Antibody mutations against a bacterial LigA domain protein

The target is a bacterial extradiol ring-cleavage dioxygenase LigAB LigA subunit domain-containing protein.

Target sequence: MAKSLADFLEELDSNAELKEAYLKNPVATAEKYGLANDDVALIKNKDWDAVQKQFENLGSDPKVHSY

Starting antibody Fv, numbered sequentially along each chain: VH: QVQLVQSGAEVKKPGASVKVSCKASGYTFTDYDMNWVRQAPRQGLEWMGMIDPDDGTTRYAQKFKDRVTMTRDTSTSTVYMELSSLRSEDTAVYYCARALEPNVVDGFDYWGQGTLVTVSS VL: DIVMTQTPLSLSVTPGQPASISCRSSESLLVFSFLNELYWYLHKPGQPPQLLIYLGSYRASGVPDRFSGSGSGTDFTLKISRVEAEDVGVYYCMQDLRLPWTFGGGTKVEIK

Predicted starting complex, target first:
Amino acid sequence: MAKSLADFLEELDSNAELKEAYLKNPVATAEKYGLANDDVALIKNKDWDAVQKQFENLGSDPKVHSY
Amino acid sequence: QVQLVQSGAEVKKPGASVKVSCKASGYTFTDYDMNWVRQAPRQGLEWMGMIDPDDGTTRYAQKFKDRVTMTRDTSTSTVYMELSSLRSEDTAVYYCARALEPNVVDGFDYWGQGTLVTVSS
Amino acid sequence: DIVMTQTPLSLSVTPGQPASISCRSSESLLVFSFLNELYWYLHKPGQPPQLLIYLGSYRASGVPDRFSGSGSGTDFTLKISRVEAEDVGVYYCMQDLRLPWTFGGGTKVEIK
């Protein structure tokens, strides 16, 4: 099963090694973490509105874009 | 070593078209988006659009969408920007610029040397 | 479109003295609580622009450590701790949060 985008973003917030890997290559890091292709595409294309919408659909707080 | 080498300066009349080339070397051409940015005399930098060289998908700034076409040739590792219906305000230096990171739509780190396009009657 | 506003429009700096350039965006560039989609470029006369700072604060390869970027959200600063003659040119901020990518109006730095 593919890992969730919400879990990835929460771990980015707290995991210095994952954060550093992301800064070097966002897509490769997301793929290695195990995100589904559709979620990787959101990151690749910087579709932050769609990422934010996934958090809102899960009842999560709006951490992706502070507006 | 990453290099972006652009075609030479062009002089055009109003109403004509210009096609500027940007030949890439020193990296995997299809992995990085290519952007086009221009600067008119005594003006700032202006993003025109980008192309994903892997599949040819383009994204254009609204200002240029009706006049600009970006293409690529993977066999020569070259991208092209064609601007039609030229006006005097299109006189500018045109730069190609490679995306910073592979397979990501993002800002850019390597720039071509620039191509002066002069539009005059 | 995200509007990028730079101040000042120009600086005249004594060699060896610090310089500071401000960039403000019309909306926050912050993603994931730590990543700012903000770049700084230097456009020297007769050369293509060069990347100085990416993602708000990270120096590009080969850029001297006298250049530093700081700030978050909507307010960003580029600092040059000791201006050298080779630092002359026009500095631009740029956002890559959302298409179209947009630049600040530029800040010209000169030696006096």
């Amino acid at each position: 099963m593919a890992k969730s985008l919400a879990d990835f973003l929460e771990e980015l917030d707290s995991n210095a090694e994952l954060k550093e890997a992301y800064l070097k290559n966002p897509v490769a890091t997301a793929e290695k973490y195990g995100l589904a292709n559709d979620d990787v595409a959101l990151i690749k294309n910087k579709d932050w509105d769609a990422v934010q919408k996934q958090f809102e659909n899960l009842g999560s707080d709006p951490k992706v874009h502070s507006y | 070593q990453v290099q972006l080498v652009q075609s030479g300066a062009e002089v055009k009349k109003p109403g004509a078209s210009v096609k500027v080339s940007c030949k890439a070397s020193g990296y995997t051409f299809t992995d990085y988006d290519m952007n086009w940015v221009r600067q008119a005399p005594r003006q700032g930098l202006e993003w025109m659009g980008m192309i994903d060289p892997d599949d040819g998908t383009t994204r254009y700034a609204q200002k240029f969408k009706d006049r600009v076409t970006m293409t690529r040739d993977t066999s020569t590792s070259t991208v092209y920007m064609e601007l039609s219906s030229l006006r005097s305000e299109d006189t500018a230096v045109y730069y190609c610029a490679r995306a910073l990171e592979p397979n990501v739509v993002d800002g850019f780190d390597y720039w071509g040397q620039g191509t002066l396009v002069t539009v005059s009657s | 479109d995200i509007v990028m506003t730079q101040t000042p429009l120009s600086l005249s700096v004594t060699p060896g003295q610090p310089a500071s350039i401000s960039c403000r965006s019309s909306e926050s560039l912050l993603v994931f609580s730590f990543l700012n989609e903000l770049y700084w470029y230097l456009h020297k006369p007769g050369q293509p622009p060069q990347l100085l700072i990416y993602l708000g604060s990270y120096r590009a390869s080969g850029v001297p450590d006298r250049f530093s970027g700081s700030g978050s959200g909507t307010d960003f600063t580029l600092k040059i701790s000791r201006v050298e003659a080779e630092d002359v040119g026009v500095y631009y901020c740029m956002q890559d949060l959302r298409l179209p990518w947009t630049f600040g109006g530029g800040t010209k730095v000169e030696i006096k």

All structures and binding changes here are computed predictions, not measurements.

Step 1. What happens when VL L30E replaces a leucine in CDR-L1 with glutamate?

Result: Predicted binding is about the same, and the starting design remains the current lead. Both side chains only graze target Val64, His65 and Ser66, so there is probably little here to lose.

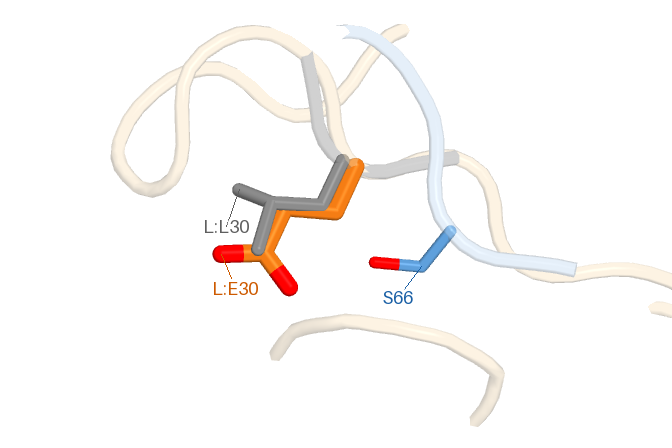
VL L30E near target Ser66, with the old side chain in gray, the new one in orange and the target in blue. Dashes in these pictures mark polar contacts in a single prediction; the text counts only contacts that most of the models share.

Step 2. How does VH N103D+V105I, in CDR-H3, fare?

Result: This is a predicted gain, and it becomes the current lead. VH Ile105 keeps valine's backbone hydrogen bond to target Lys44 and its contact with Asn45, while adding packing and a backbone hydrogen bond with Lys46. VH Asp103 settles against target Val27, and VH Val104 shifts from target Val27 to Lys44. The larger isoleucine may fill the space better, though this step cannot separate the mutations.

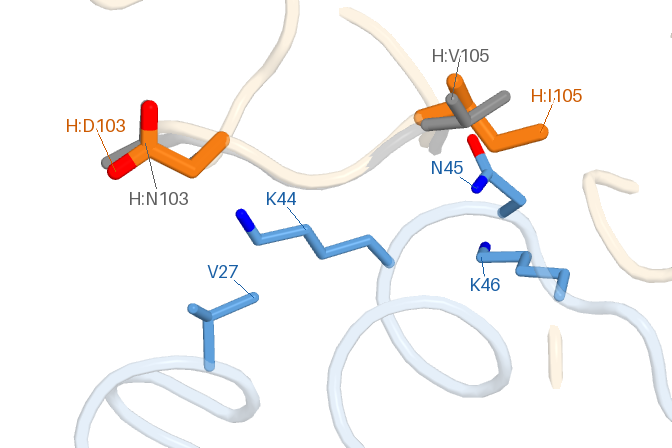
VH N103D+V105I with target Val27, Lys44, Asn45 and Lys46.

Step 3. What does VH D33Y do in CDR-H1?

Result: It is predicted to boost binding and joins the current lead. The aspartate has no steady target contact, and the tyrosine merely brushes target Asn45, so the contacts do not explain the gain.

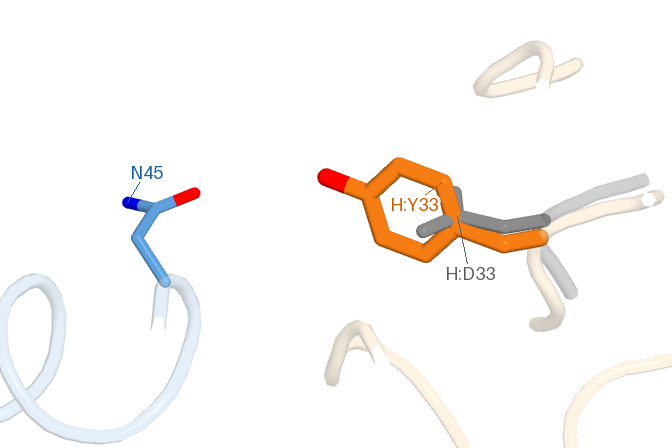
VH D33Y beside target Asn45.

Step 4. What follows from VH R59Y+D106E?

Result: The predicted loss is large, and neither mutation is kept. VH Arg59 in CDR-H2 hydrogen bonds to target Asn45, which tyrosine hardly reaches. At VH 106, either acid only skims target Lys46. The lost bond is a plausible cause, but the longer glutamate may also fit poorly.

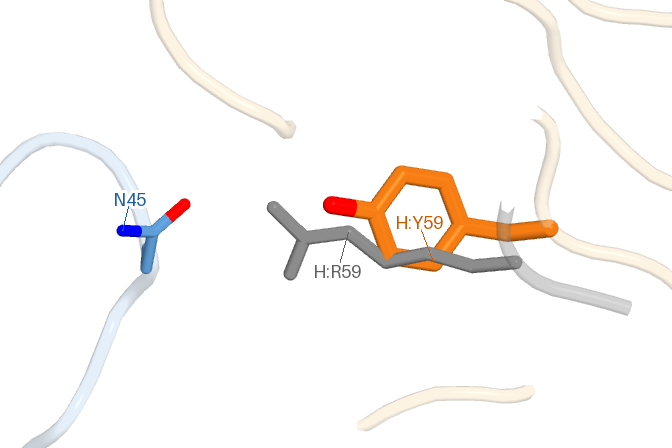
VH R59Y beside target Asn45.

Step 5. What if VH I105V alone restores the starting valine?

Result: The design is less likely to bind, by the model, so isoleucine stays. Valine holds on to target Lys44 and Asn45 but gives up the packing and backbone hydrogen bond with Lys46. Nearby, VH Val104 trades target Lys44 for Pro26. This isolates the value of isoleucine's extra carbon, which probably helps seat the loop.

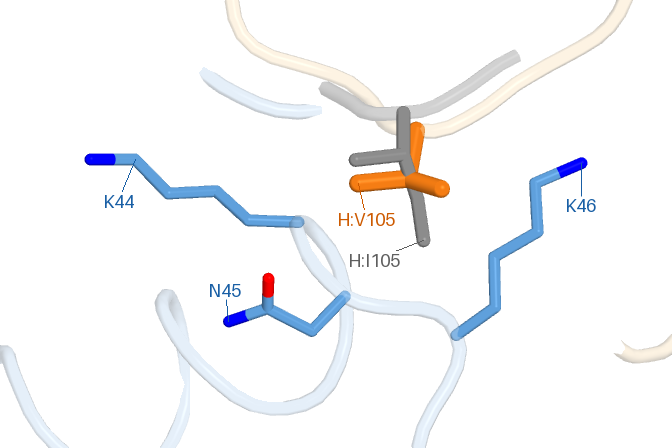
VH I105V with target Lys44, Asn45 and Lys46.

Step 6. How does CDR-H3 respond to VH E101R+D103N?

Result: The pair is predicted to boost binding and becomes the current lead. Where VH Glu101 simply rests on target Pro26, arginine also lies against Lys24 and hydrogen bonds to the backbone of Tyr22 and Leu23. VH Asn103 keeps the contact with target Val27. VH Val104 adds target Pro26 and Lys46, and VH Asp106 forms a salt bridge with that lysine.

Arginine is a long hydrogen bond donor, well suited to the carbonyls exposed at the end of a helix. That may outweigh its closeness to the positive target Lys46 and the loss of a backbone bond between VL Ser28 and target His65, although the change at VH 103 could contribute too.

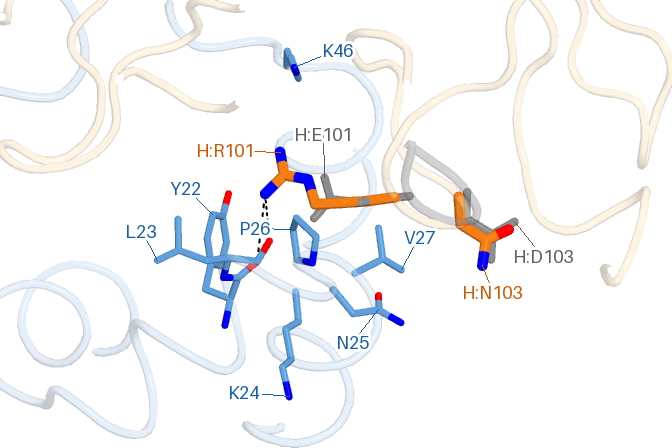
VH E101R+D103N with target Tyr22 through Val27 and Lys46.

Step 7. What comes of VH I105D + VL D96W?

Result: The design is far less likely to bind, by the model, and is set aside. VH Asp105 loses isoleucine's packing and backbone bonds along target Lys44 to Lys46. In CDR-L3, VL Trp96 loses aspartate's salt bridge and backbone bond with target Lys46. Both mutations strip partners from the same lysine, so either could be responsible.

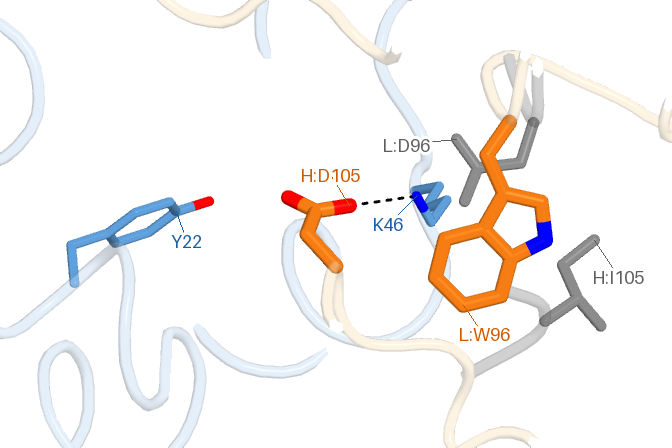
VH I105D + VL D96W near target Tyr22 and Lys46, with the old binder laid onto the new pose.

Step 8. Where does VH R101E+I105F take the design?

Result: It brings a large predicted loss, and the current lead stands. VH Glu101 retains only target Pro26, and it cannot donate arginine's hydrogen bonds. VH Phe105 preserves the backbone bonds but no longer nestles against target Lys46, while VH Asn103 and Val104 also shed contacts. The charge reversal and the bulky ring may both unsettle the loop.

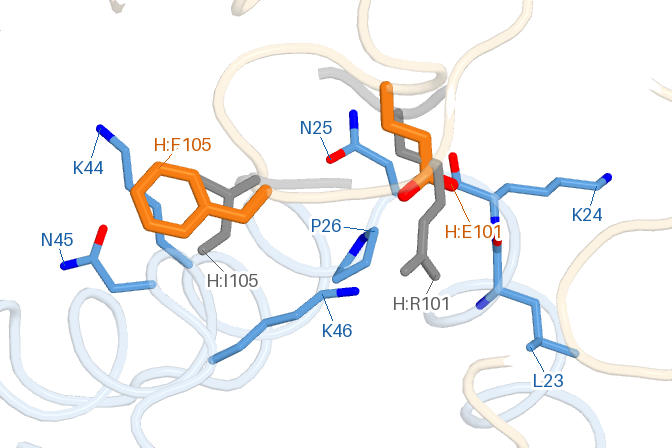
VH R101E+I105F with target Leu23 through Pro26 and Lys44 through Lys46.

Step 9. What is the effect of VH V104D + VL E27L?

Result: The pair is predicted to diminish binding and is dropped. VH Val104 sits among target Pro26, Lys44 and Lys46, whereas aspartate lies against Val27 and forms no salt bridge with either lysine. Fresh packing of VL Leu27 with target Tyr67, and of VL Trp101 with target Lys46, does not rescue the design. Lysine has a long hydrocarbon stem, so this spot may be more nonpolar than its charges suggest.

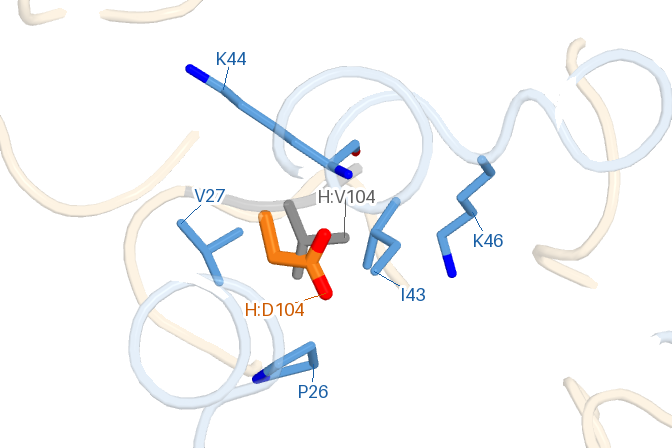
VH V104D with target Pro26, Val27, Ile43, Lys44 and Lys46.

Step 10. How does VH I105V+D106N compare?

Result: It is a predicted loss, leaving the current lead in place. Neutral VH Asn106 cannot keep the salt bridge to target Lys46, and VH Val104 slips off that lysine too. VH Val105 retains isoleucine's contacts this time, but since it is unfavorable alone in step 5, the missing charge cannot take all the blame.

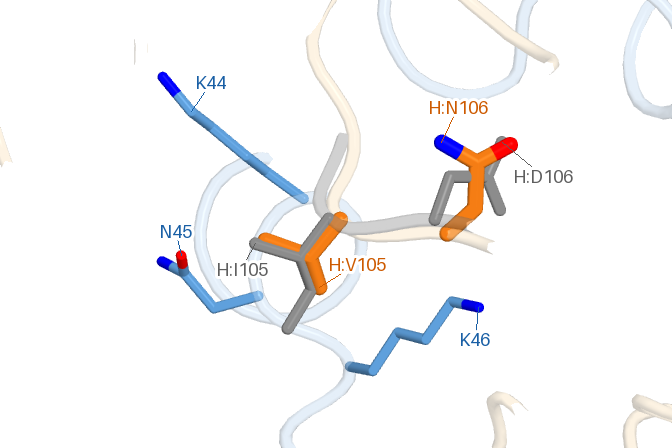
VH I105V+D106N with target Lys44, Asn45 and Lys46.

Step 11. What about VH V104I + VL F32L?

Result: The design is about as likely to bind, by the model, and is not adopted. VH Ile104 keeps valine's contacts and extends to target Ile43. VL Leu32 loses target Leu12 but still meets Leu9, Tyr22 and Trp48. Both replacements are hydrophobic, so each may be tolerated, or their effects may cancel.

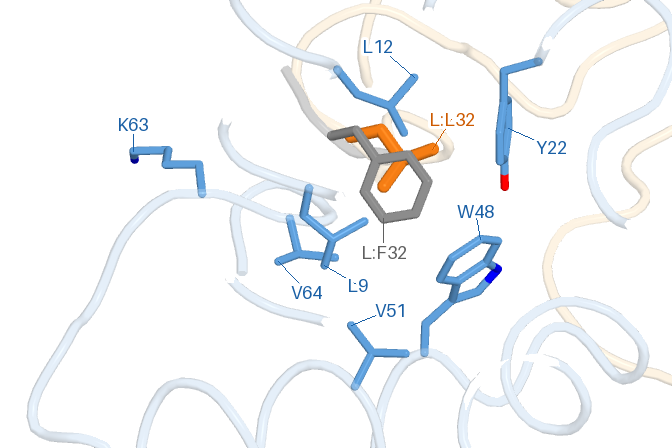
VL F32L among target residues including Leu9, Leu12, Tyr22 and Trp48.

Step 12. What does VL S28A+F34E do in CDR-L1?

Result: There is no clear predicted change, and the current lead stays. VL Ala28 gives up only faint contact with target His65 and Ser66, while VL Glu34 loses the ring's packing against target Leu12 and Lys19. VL Ser33, however, gains hydrogen bonds with target Leu12 and Asp13, which may compensate.

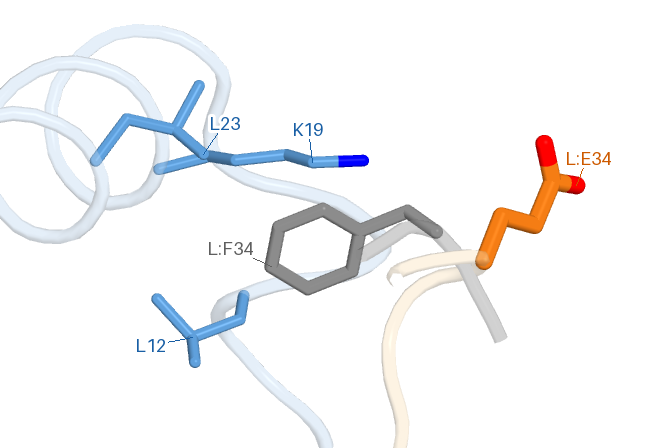
VL F34E with target Leu12, Lys19 and Leu23.

Step 13. How does VH V104I behave alone?

Result: Predicted binding holds level, so valine stays. Isoleucine again adds target Ile43, while VH Arg101 loses its bond to target Tyr22. Either branched hydrophobic residue seems to serve, which suggests that VL F32L in step 11 is also close to neutral.

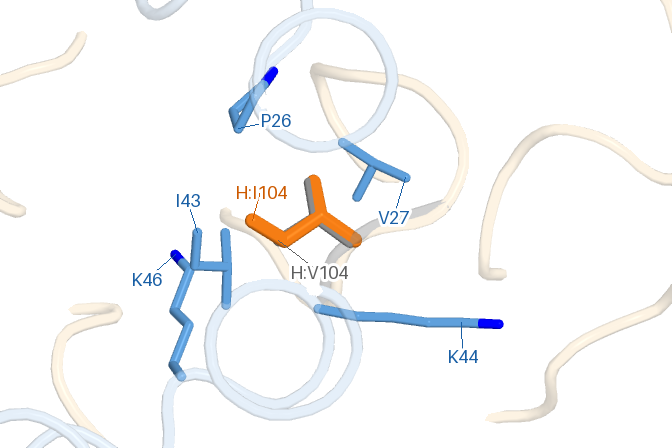
VH V104I with target Pro26, Val27, Ile43, Lys44 and Lys46.

Step 14. What happens with VH R101D + VL D96E?

Result: The pair is predicted to diminish binding sharply and is discarded. VH Asp101 makes no lasting target contact, and VH Pro102, Asn103 and Val104 lose target Asn25, Val27 and Pro26, respectively. VL Glu96 keeps the salt bridge to target Lys46 but not the backbone bond. The loosening of CDR-H3 probably matters, though neither mutation is tested alone.

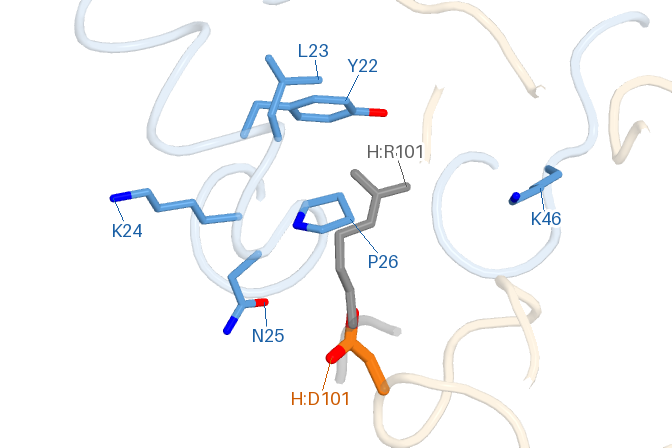
VH R101D with target Tyr22 through Pro26 and Lys46.

Step 15. How does VL F32V+S33Y fare?

Result: It gives neither a predicted gain nor a loss, and is not carried forward. The smaller VL Val32 keeps target Leu9 and Trp48, loses Leu12 and Tyr22, and gains a backbone bond with Val64. VL Tyr33 exchanges serine's hydrogen bond to target Asp13 for packing along Leu9, Glu10, Asp13 and Lys63. The new ring may make up for the one removed.

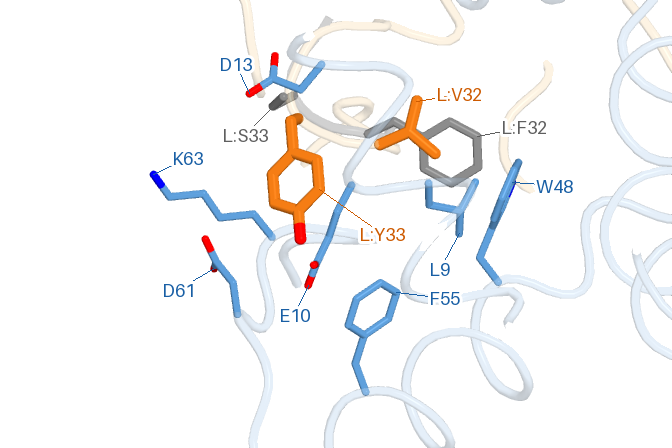
VL F32V+S33Y with target residues including Leu9, Glu10, Asp13, Trp48 and Lys63.

Step 16. What comes of VH Y33F+N103R?

Result: The design is no more or less likely to bind, by the model, and the current lead remains. VH Phe33 loses only glancing contact with target Lys44 and Asn45. VH Arg103 stays on target Val27 and adds a salt bridge to Glu31. Water competes for surface charges, which may be why the new bridge brings no evident benefit.

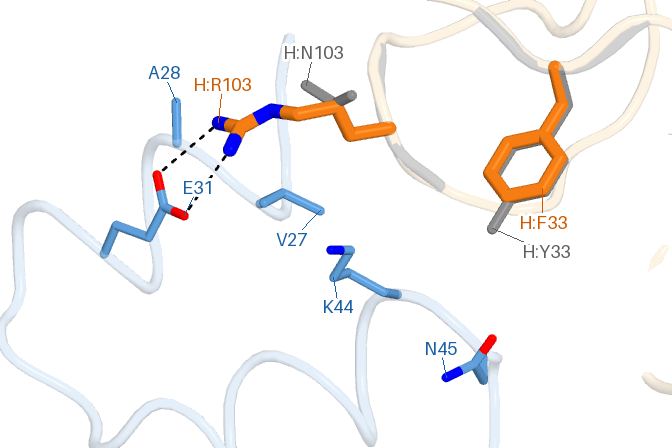
VH Y33F+N103R with target Val27, Ala28, Glu31, Lys44 and Asn45.

Step 17. What if VL L97N puts a polar side chain into CDR-L3?

Result: Predicted binding is essentially unchanged, and leucine is retained. Asparagine preserves the backbone bond to target Trp48 and replaces leucine's packing there with a side-chain hydrogen bond, apparently an even trade.

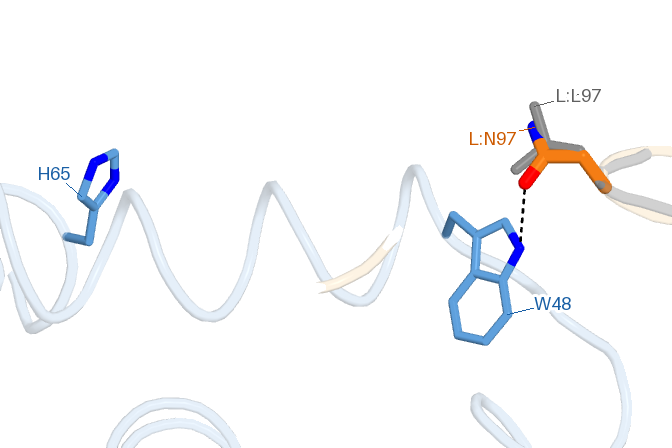
VL L97N with target Trp48 and His65.

Step 18. What follows from VH Y33H + VL E37I?

Result: This is a large predicted loss, and both mutations are rejected. VL Ile37 leans on target Trp48 but cannot replace glutamate's salt bridge to Lys46. VH Val104 and Asp106 also lose their hold on that lysine. Its disrupted surroundings are a likely cause, though VH His33, which has no steady contact, may contribute, since step 3 shows that position can matter.

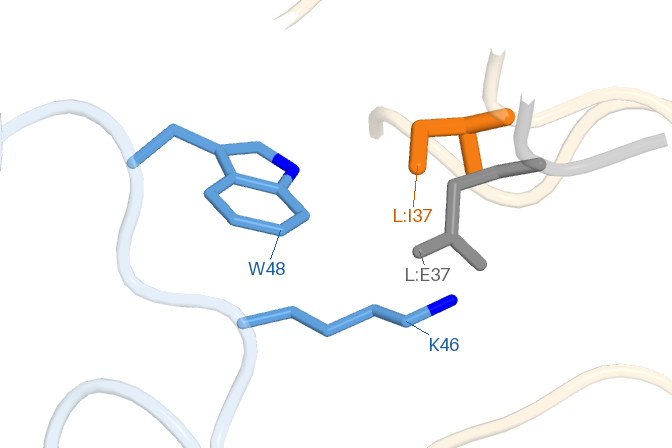
VL E37I with target Lys46 and Trp48.

The best design overall is the lead from step 6, which is far more likely to bind than the start, by the model, and has a confidently predicted interface. It carries VH D33Y+E101R+V105I, with VH Asn103 back as it began.

Final sequence: VH: QVQLVQSGAEVKKPGASVKVSCKASGYTFTDYYMNWVRQAPRQGLEWMGMIDPDDGTTRYAQKFKDRVTMTRDTSTSTVYMELSSLRSEDTAVYYCARALRPNVIDGFDYWGQGTLVTVSS VL: DIVMTQTPLSLSVTPGQPASISCRSSESLLVFSFLNELYWYLHKPGQPPQLLIYLGSYRASGVPDRFSGSGSGTDFTLKISRVEAEDVGVYYCMQDLRLPWTFGGGTKVEIK

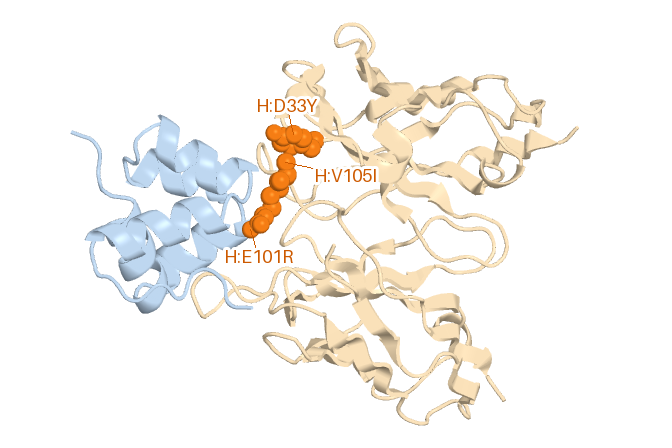
The whole final complex, with the target in pale blue, the binder in pale orange and the side chains that differ from the start as orange spheres.

The predictions favor a binder that surrounds target Lys46, with acids at VL 37, VL 96 and VH 106, isoleucine at VH 105, and valine or isoleucine at VH 104. They also favor arginine at VH 101 to reach the target backbone near Leu23, and at VH 59 to bond with target Asn45. Tyrosine outranks aspartate at VH 33, for reasons the contacts leave unclear. Apart from VH 33, VH 105 and the tolerance for isoleucine at VH 104, these preferences are inferred from paired mutations.

VL 32, 34 and 97 cover the target's hydrophobic surface around Leu9, Leu12 and Trp48 but accept varied replacements, and extra contacts with target Ile43 or Glu31 bring no predicted gain. The changes to avoid, by the model, are acids at VH 101, 104 or 105, shortening VH Ile105, and removing the partners of target Asn45 and Lys46.